Engineer: The target is an Xcc1710-like domain-containing protein from Betaproteobacteria: MQLHADRSDVQMVTGYGPSWIAINKQEHRNNLLLGSSGFLRPWNCSRFEDLTAAHFAELAELNAEVIIFGSGKSIRFVHPSWLQPLMQKRIGLETMDTHAACRTYNVLAGEGRNVIAALLLE

The starting design is an 80-residue minibinder: DEELLERLKELLKDYEVRDAFQFGEYIYFAAFIEDDPEEKMKRIYEKLKEELGDDWRIRIKYNEKNYFFQIIARKLEEEQ

This is the structural model for those sequences.
Amino acid sequence: MQLHADRSDVQMVTGYGPSWIAINKQEHRNNLLLGSSGFLRPWNCSRFEDLTAAHFAELAELNAEVIIFGSGKSIRFVHPSWLQPLMQKRIGLETMDTHAACRTYNVLAGEGRNVIAALLLE
Amino acid sequence: DEELLERLKELLKDYEVRDAFQFGEYIYFAAFIEDDPEEKMKRIYEKLKEELGDDWRIRIKYNEKNYFFQIIARKLEEEQ
């Protein structure tokens, strides 16, 4: 039997809708970087079309085991060459629509993995 | 394994599960449970254990501040 009280400092996605994501019941309407280590901050990007290789190089500096990229309302892939800084540090990247990314982040963070979700709300 | 996910959703229908999905070796559910969380968690665990057997590890986690409830079931791999 494995029943565990969740610690209040772990950032979990508690809800989502068409234009918002709730982290620990607080709604956000901006793109987000969310880490199982406990950080949450705006992701400095506007739309998928505005992403650059630099955005993904910056993700590599966050020192995660895996990045879950929520690419918006549908799955969209960036250029594979943009992932080279992640590959060099052996950081995995999984791409999916943003709501799927929220659920996947919760699974991995709930299992104690070092995971970052990079989430586009569009 | 979509048939298993649907059976588990039916098994947990009384708990207003809002998310249910599979990811690799995991099955995941989420809900908010405000009334009698300890009793309801025990009942959910018992139902899942009976249905899934010893081939799965079941964790149930809740956040006491917001009553957010997560069920994480992992298919166990054989040890060598």

Where do they meet?

Analyst: The binder's strands lie against a helical stretch of the target, from Arg103 to Glu111, and reach target Met12, Thr14, Tyr16 and Lys25. The binder's second helix meets the target's N-terminal loop. Every structure and binding effect here is a computed prediction, not a measurement.

Engineer: What do F23Y and F68Y do together?

Analyst: They give a poorer predicted binder, so the start remains the incumbent, our best design so far. Binder Phe23, in the first strand, rests on target Thr104 and Leu108, and binder Phe68, in the fourth, on target Thr14. With both rings hydroxylated there is no reliable placement, so contacts cannot explain the decline.

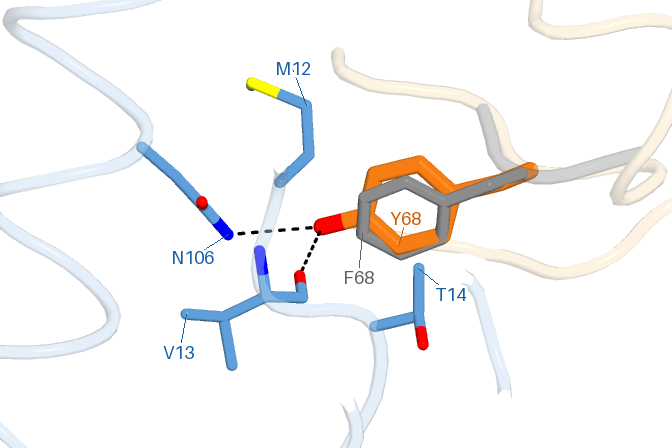
F68Y near target Met12, Val13, Thr14 and Asn106, with the old side chain gray, the new one orange and target residues blue. The close-ups each come from a single predicted structure, whose polar contacts are dashed; some don't hold up in repeat predictions, and the text doesn't count them.

Engineer: And I60L, in the third strand?

Analyst: Predicted affinity is higher, and this becomes the incumbent. Either side chain only grazes target His4. Elsewhere, binder Asp19 now nestles against target Tyr16, and binder Met41 against target Leu3. Leucine's different branching may help indirectly by adjusting the fit.

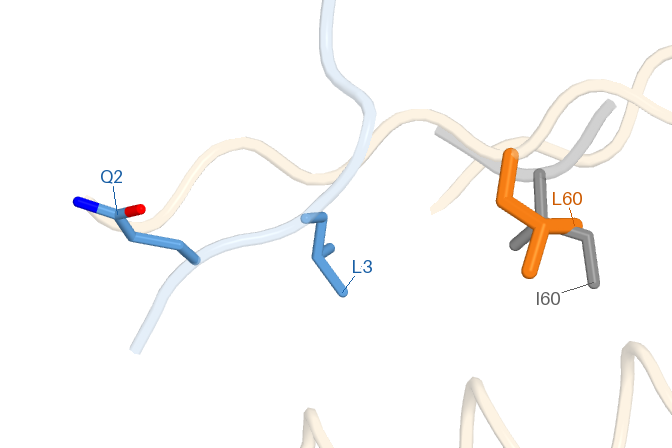
I60L beside target Gln2 and Leu3.

Engineer: How about F32Q with R59Y?

Analyst: The pair is predicted to be very damaging and is dropped. In the incumbent, second-strand Phe32 covers target Thr14 and Lys25, while third-strand Arg59 forms a salt bridge with target Glu111. The new design cannot be placed with confidence. Losing either the ring or the charge could be responsible.

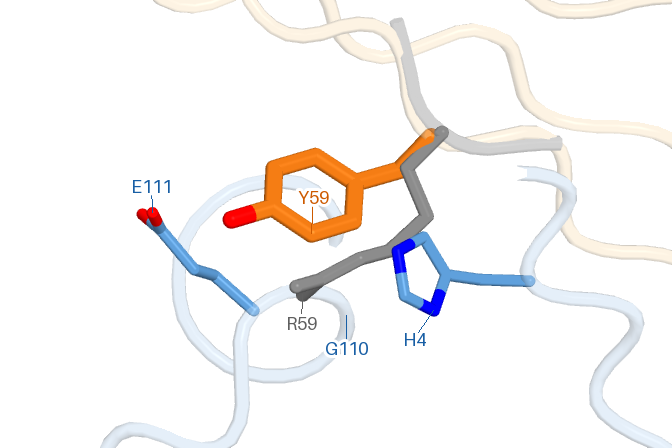
R59Y with target His4, Gly110 and Glu111.

Engineer: What happens with Y62E and F68I?

Analyst: The modelled interaction gets much weaker, and the incumbent stays. Binder Tyr62, in the third strand, only brushes target Leu3 and Ala5, whereas binder Phe68 sits against target Met12 and Thr14. Without these rings no dependable arrangement emerges, and neither swap can be singled out.

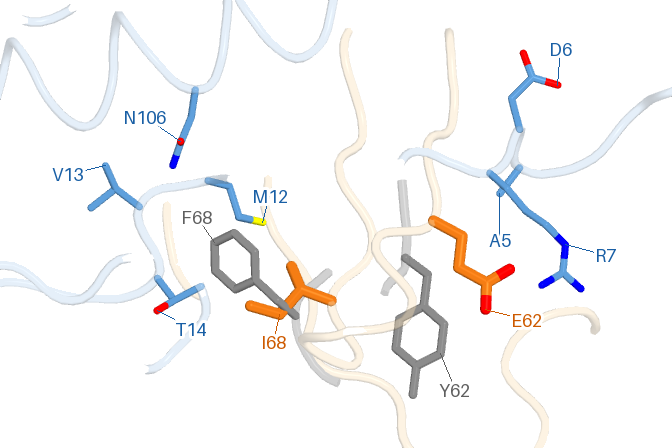
Y62E and F68I among target Ala5, Asp6, Arg7, Met12 and Thr14.

Engineer: And R18T with F68T?

Analyst: This is a far poorer predicted binder, also discarded. Binder Arg18, in the first strand, hydrogen-bonds to the backbone of target Thr14, a residue that binder Phe68 also touches. Threonine may be too short for either job, but the new complex is too uncertain to tell.

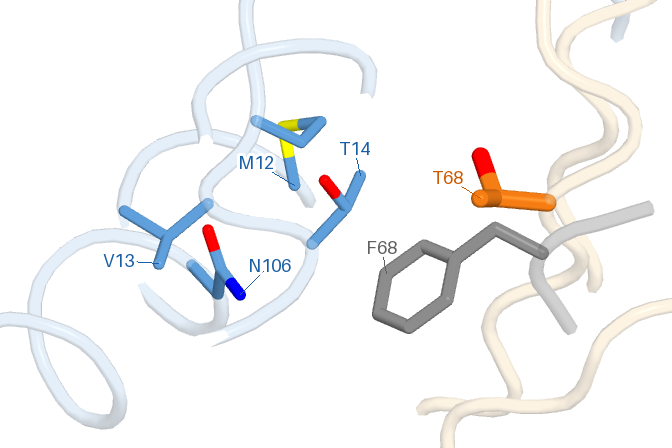
F68T facing target Met12, Val13, Thr14 and Asn106.

Engineer: What does K42E do in the second helix?

Analyst: It is predicted to be harmless, with no real gain, so the incumbent stands. Neither residue holds a steady target contact, which may explain why reversing the charge matters little. Nearby contacts shuffle: binder Leu60 gains a backbone hydrogen bond with target Asp6, for example, while binder Lys61 stops lying against that aspartate.

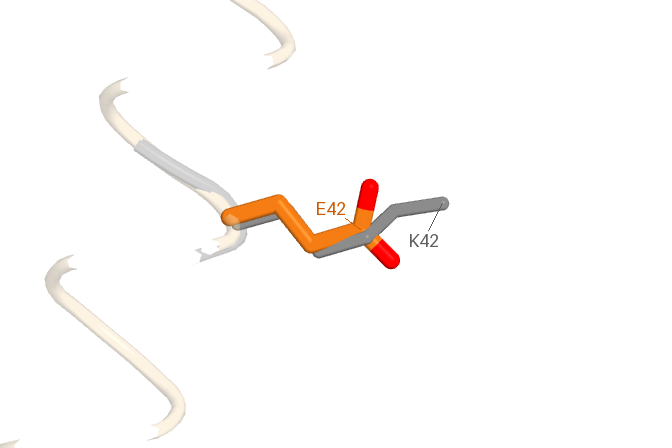
K42E, with no target residue near enough to draw.

Engineer: And D19I, in the first strand?

Analyst: Predicted affinity is lower, so aspartate stays. Binder Asp19 hydrogen-bonds to target Tyr16 and lies against both it and target Arg103. Isoleucine keeps only the arginine contact. This spot probably wants a polar partner for the tyrosine, and a negative charge may also suit the neighboring arginine.

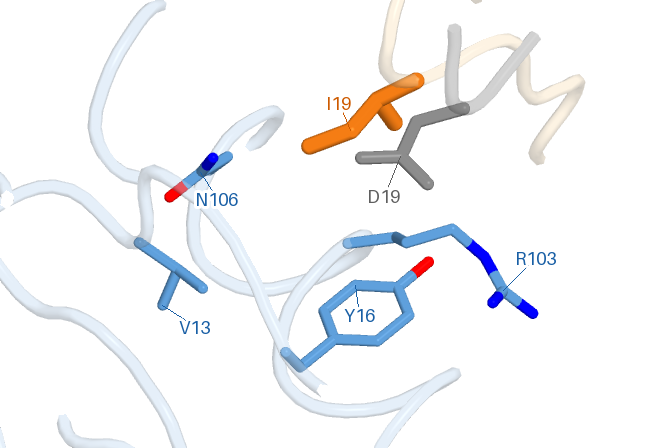
D19I near target Val13, Tyr16, Arg103 and Asn106.

Engineer: What about R59K?

Analyst: The modelled interaction gets stronger, making this the incumbent. Binder Lys59 keeps the salt bridge with target Glu111 and adds a hydrogen bond to the backbone of target Gly110, although binder Met41 leaves target Leu3. Lysine's compact charged tip may fit this helix end better than arginine's broad one.

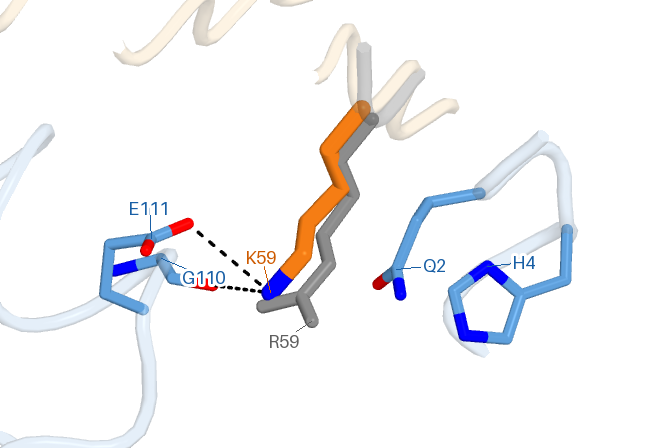
R59K beside target Gln2, His4, Gly110 and Glu111.

Engineer: How do Y45L and Q70L fare?

Analyst: Together they are predicted to be very harmful, and neither is kept. Binder position 45, in the second helix, moves from target Met1 to Leu3. Binder position 70, in the fourth strand, keeps target Met12 and adds Asn106. However, binder Phe32 leaves target Thr14, and binder Lys59 loses its bond to target Gly110. These losses may outweigh the new nonpolar contacts.

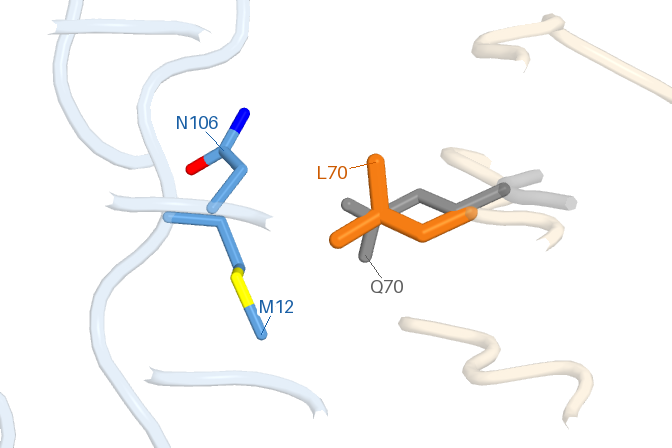
Q70L with target Met12 and Asn106.

Engineer: And K59R together with L60V?

Analyst: That is a poorer predicted binder, so the incumbent holds. Binder Val60 touches target Leu3 just as leucine does, but the restored arginine merely skims target Gln2 and Glu111, without lysine's salt bridge or hydrogen bond. Binder Lys61 picks up the bond to target Gly110, apparently without compensating. Either swap could contribute.

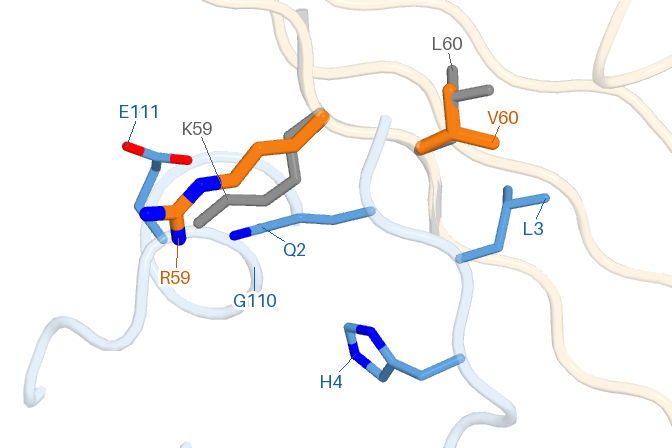
L60V and K59R near target Gln2, Leu3, His4, Gly110 and Glu111.

Engineer: What does K59S do alone?

Analyst: Predicted affinity is much lower, and lysine stays. Serine hydrogen-bonds to target Gln2 but gives up target Gly110 and Glu111, while binder Lys61 loses its salt bridge with target Asp6. This suggests that binder position 59 needs reach and positive charge.

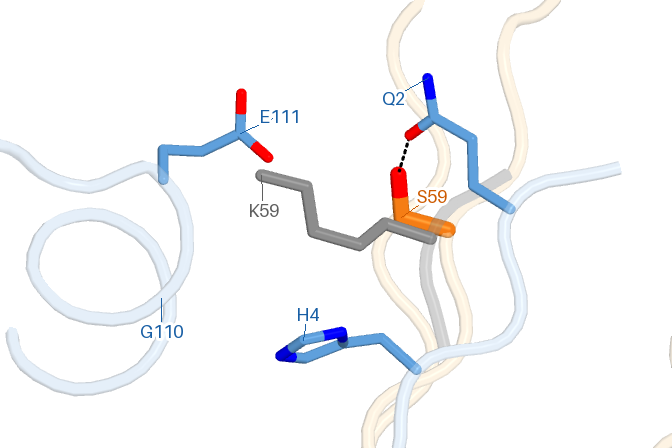
K59S with target Gln2, His4, Gly110 and Glu111.

Engineer: What about F23W and Y28W?

Analyst: The pair is predicted to be advantageous and enters the incumbent. Binder Trp23 spans target Thr104 and Leu108, where the previous incumbent's phenylalanine reaches only Thr104. In the second strand, binder Trp28 gives up tyrosine's hydrogen bond to target Asn106, still rests on Asn106 and Val107, and adds target Arg103. Binder Phe21 gains target Ala100 and Thr104, while binder Phe32 and Gln70 loosen from target Thr14 and Met12, respectively. Larger rings plausibly cover the helix better, though neither swap is isolated.

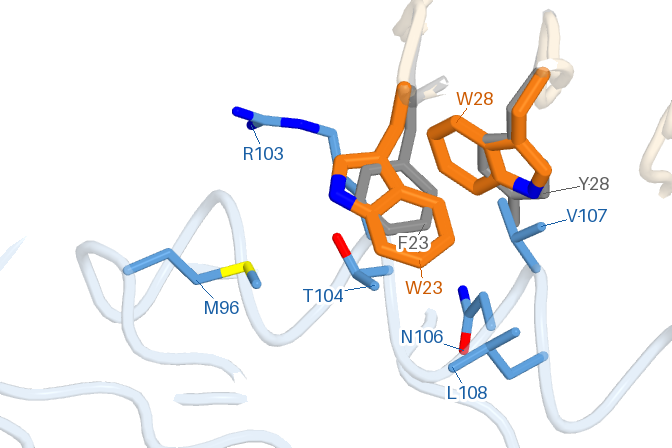
Y28W and F23W against target Arg103, Thr104, Asn106, Val107 and Leu108.

Engineer: And Q70N?

Analyst: The modelled interaction gets weaker, so glutamine remains. Binder Gln70 only grazes target Met12 and Asn106, whereas the shorter asparagine contacts both and hydrogen-bonds to the latter's backbone. Binder Phe32 also regains target Thr14. Yet binder Lys59 loses its bond to target Gly110, which may cost more than those gains return.

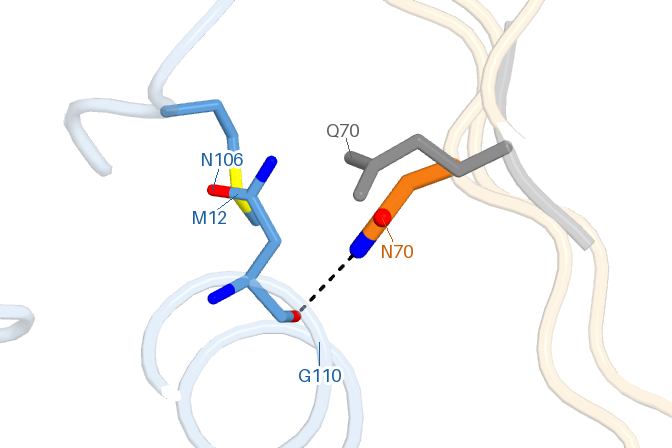
Q70N near target Met12, Asn106 and Gly110.

Engineer: How does E64Q with F68I turn out?

Analyst: It is predicted to be severely damaging and is set aside. The incumbent's loop residue Glu64 forms a salt bridge with target Arg7, and its Phe68 lies on target Met12 and Thr14. The swaps remove a charge and a ring, but leave no trustworthy complex to interpret.

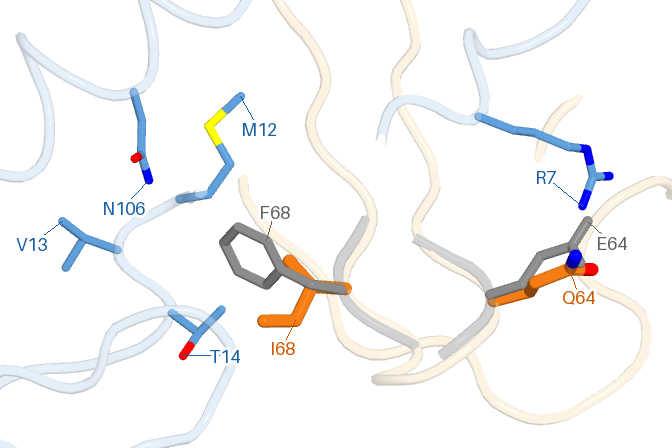
F68I and E64Q, laid onto the earlier design's pose, near target Arg7, Met12, Val13 and Thr14.

Engineer: What about E38D, in the second helix?

Analyst: Predicted affinity is essentially unchanged, and the incumbent stays. Neither acid makes a lasting target contact, so shortening the side chain probably has little to disturb.

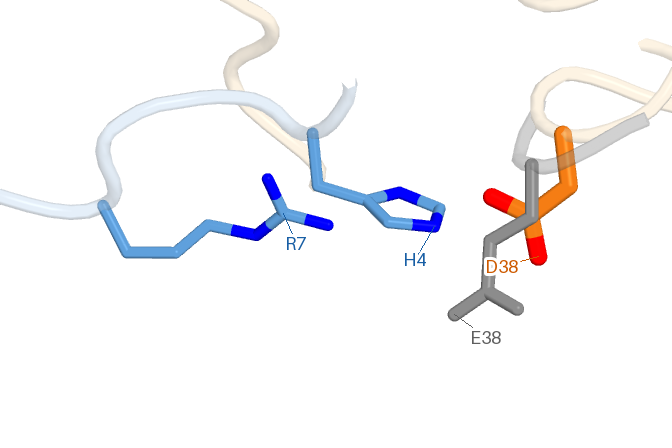
E38D with target His4 and Arg7.

Engineer: And A20S with K61V?

Analyst: This is a better predicted binder and the new incumbent. Binder position 20, in the first strand, just brushes target Arg103 either way. In the third strand, binder Lys61 touches target Asp6 and Gly110, forming a salt bridge with the aspartate, while valine hardly reaches either. Binder Lys59 also loses its salt bridge with target Glu111. These contacts do not explain the gain. Valine's preference for strands might contribute, but the swaps cannot be separated.

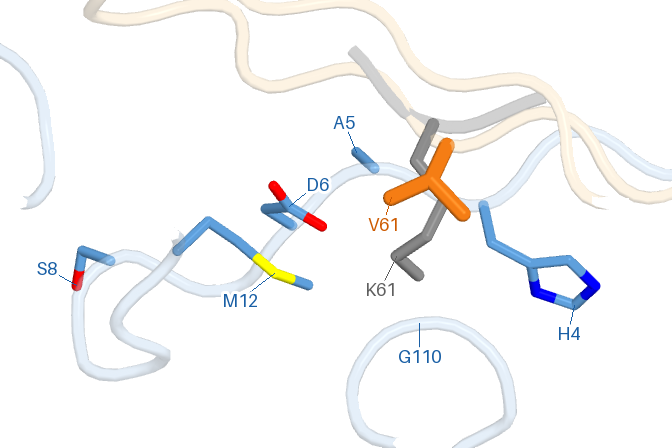
K61V among target His4, Ala5, Asp6, Ser8, Met12 and Gly110.

Engineer: What does N66V do?

Analyst: It is predicted to be tolerated, about level with the incumbent, and is not adopted. This binder loop position keeps its contact and hydrogen bond with target Lys25, presumably because the bond uses the binder's backbone. Valine adds target Asn24, binder Glu38 pairs with target Arg7, and binder Tyr62 gains target Arg7 and Ser8, all without evident benefit.

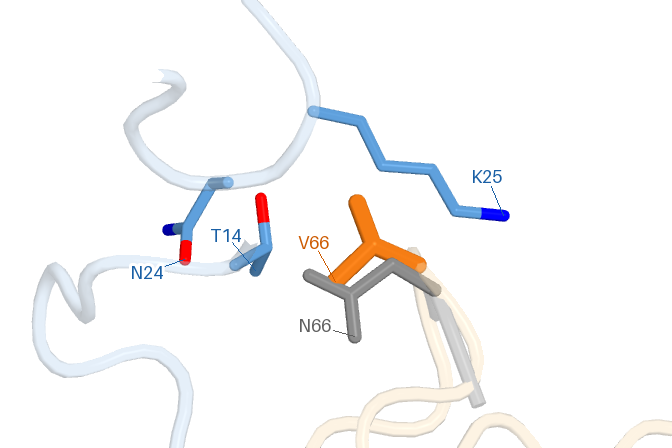
N66V beside target Thr14, Asn24 and Lys25.

Engineer: Which design is best overall?

Analyst: The one carrying A20S, F23W, Y28W, R59K, I60L and K61V. It is a far better predicted binder than the start, with a confidently modelled interface.

Its sequence is: DEELLERLKELLKDYEVRDSFQWGEYIWFAAFIEDDPEEKMKRIYEKLKEELGDDWRIKLVYNEKNYFFQIIARKLEEEQ

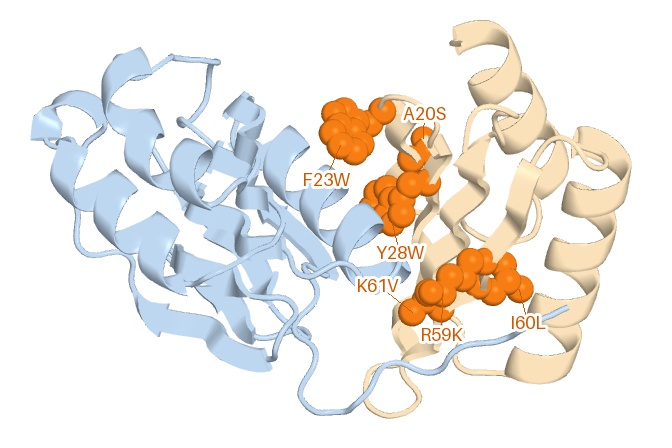
The whole final complex, with the target pale blue, the binder pale orange and side chains that differ from the start as orange spheres.

Engineer: So what does this target want from a binder?

Analyst: The predictions favor a broad aromatic and nonpolar face over the target's helical stretch from Ala100 to Glu111, supplied by binder Phe21, Trp23, Tyr26, Trp28 and Ile72. Around it they favor well-placed polar groups: binder Asp19 for target Tyr16, binder Lys59 for the backbone of target Gly110, and binder Gln70 against target Asn106. Binder Arg57, never swapped, pairs with target Glu111. Binder Leu60 and the backbone of binder Tyr62 hold the target's N-terminal loop, while binder Phe32 and Phe68 meet target Thr14.

They argue against isoleucine at binder position 19, serine at 59 and asparagine at 70. Binder Phe68 looks worth keeping, since every design that replaces it loses a reliable placement, though always alongside another swap. Binder positions 38, 42 and 66 accept the swaps tried. Avoid adding contacts at the expense of the bond from binder Lys59 to target Gly110: every design that gives it up is a poorer predicted binder.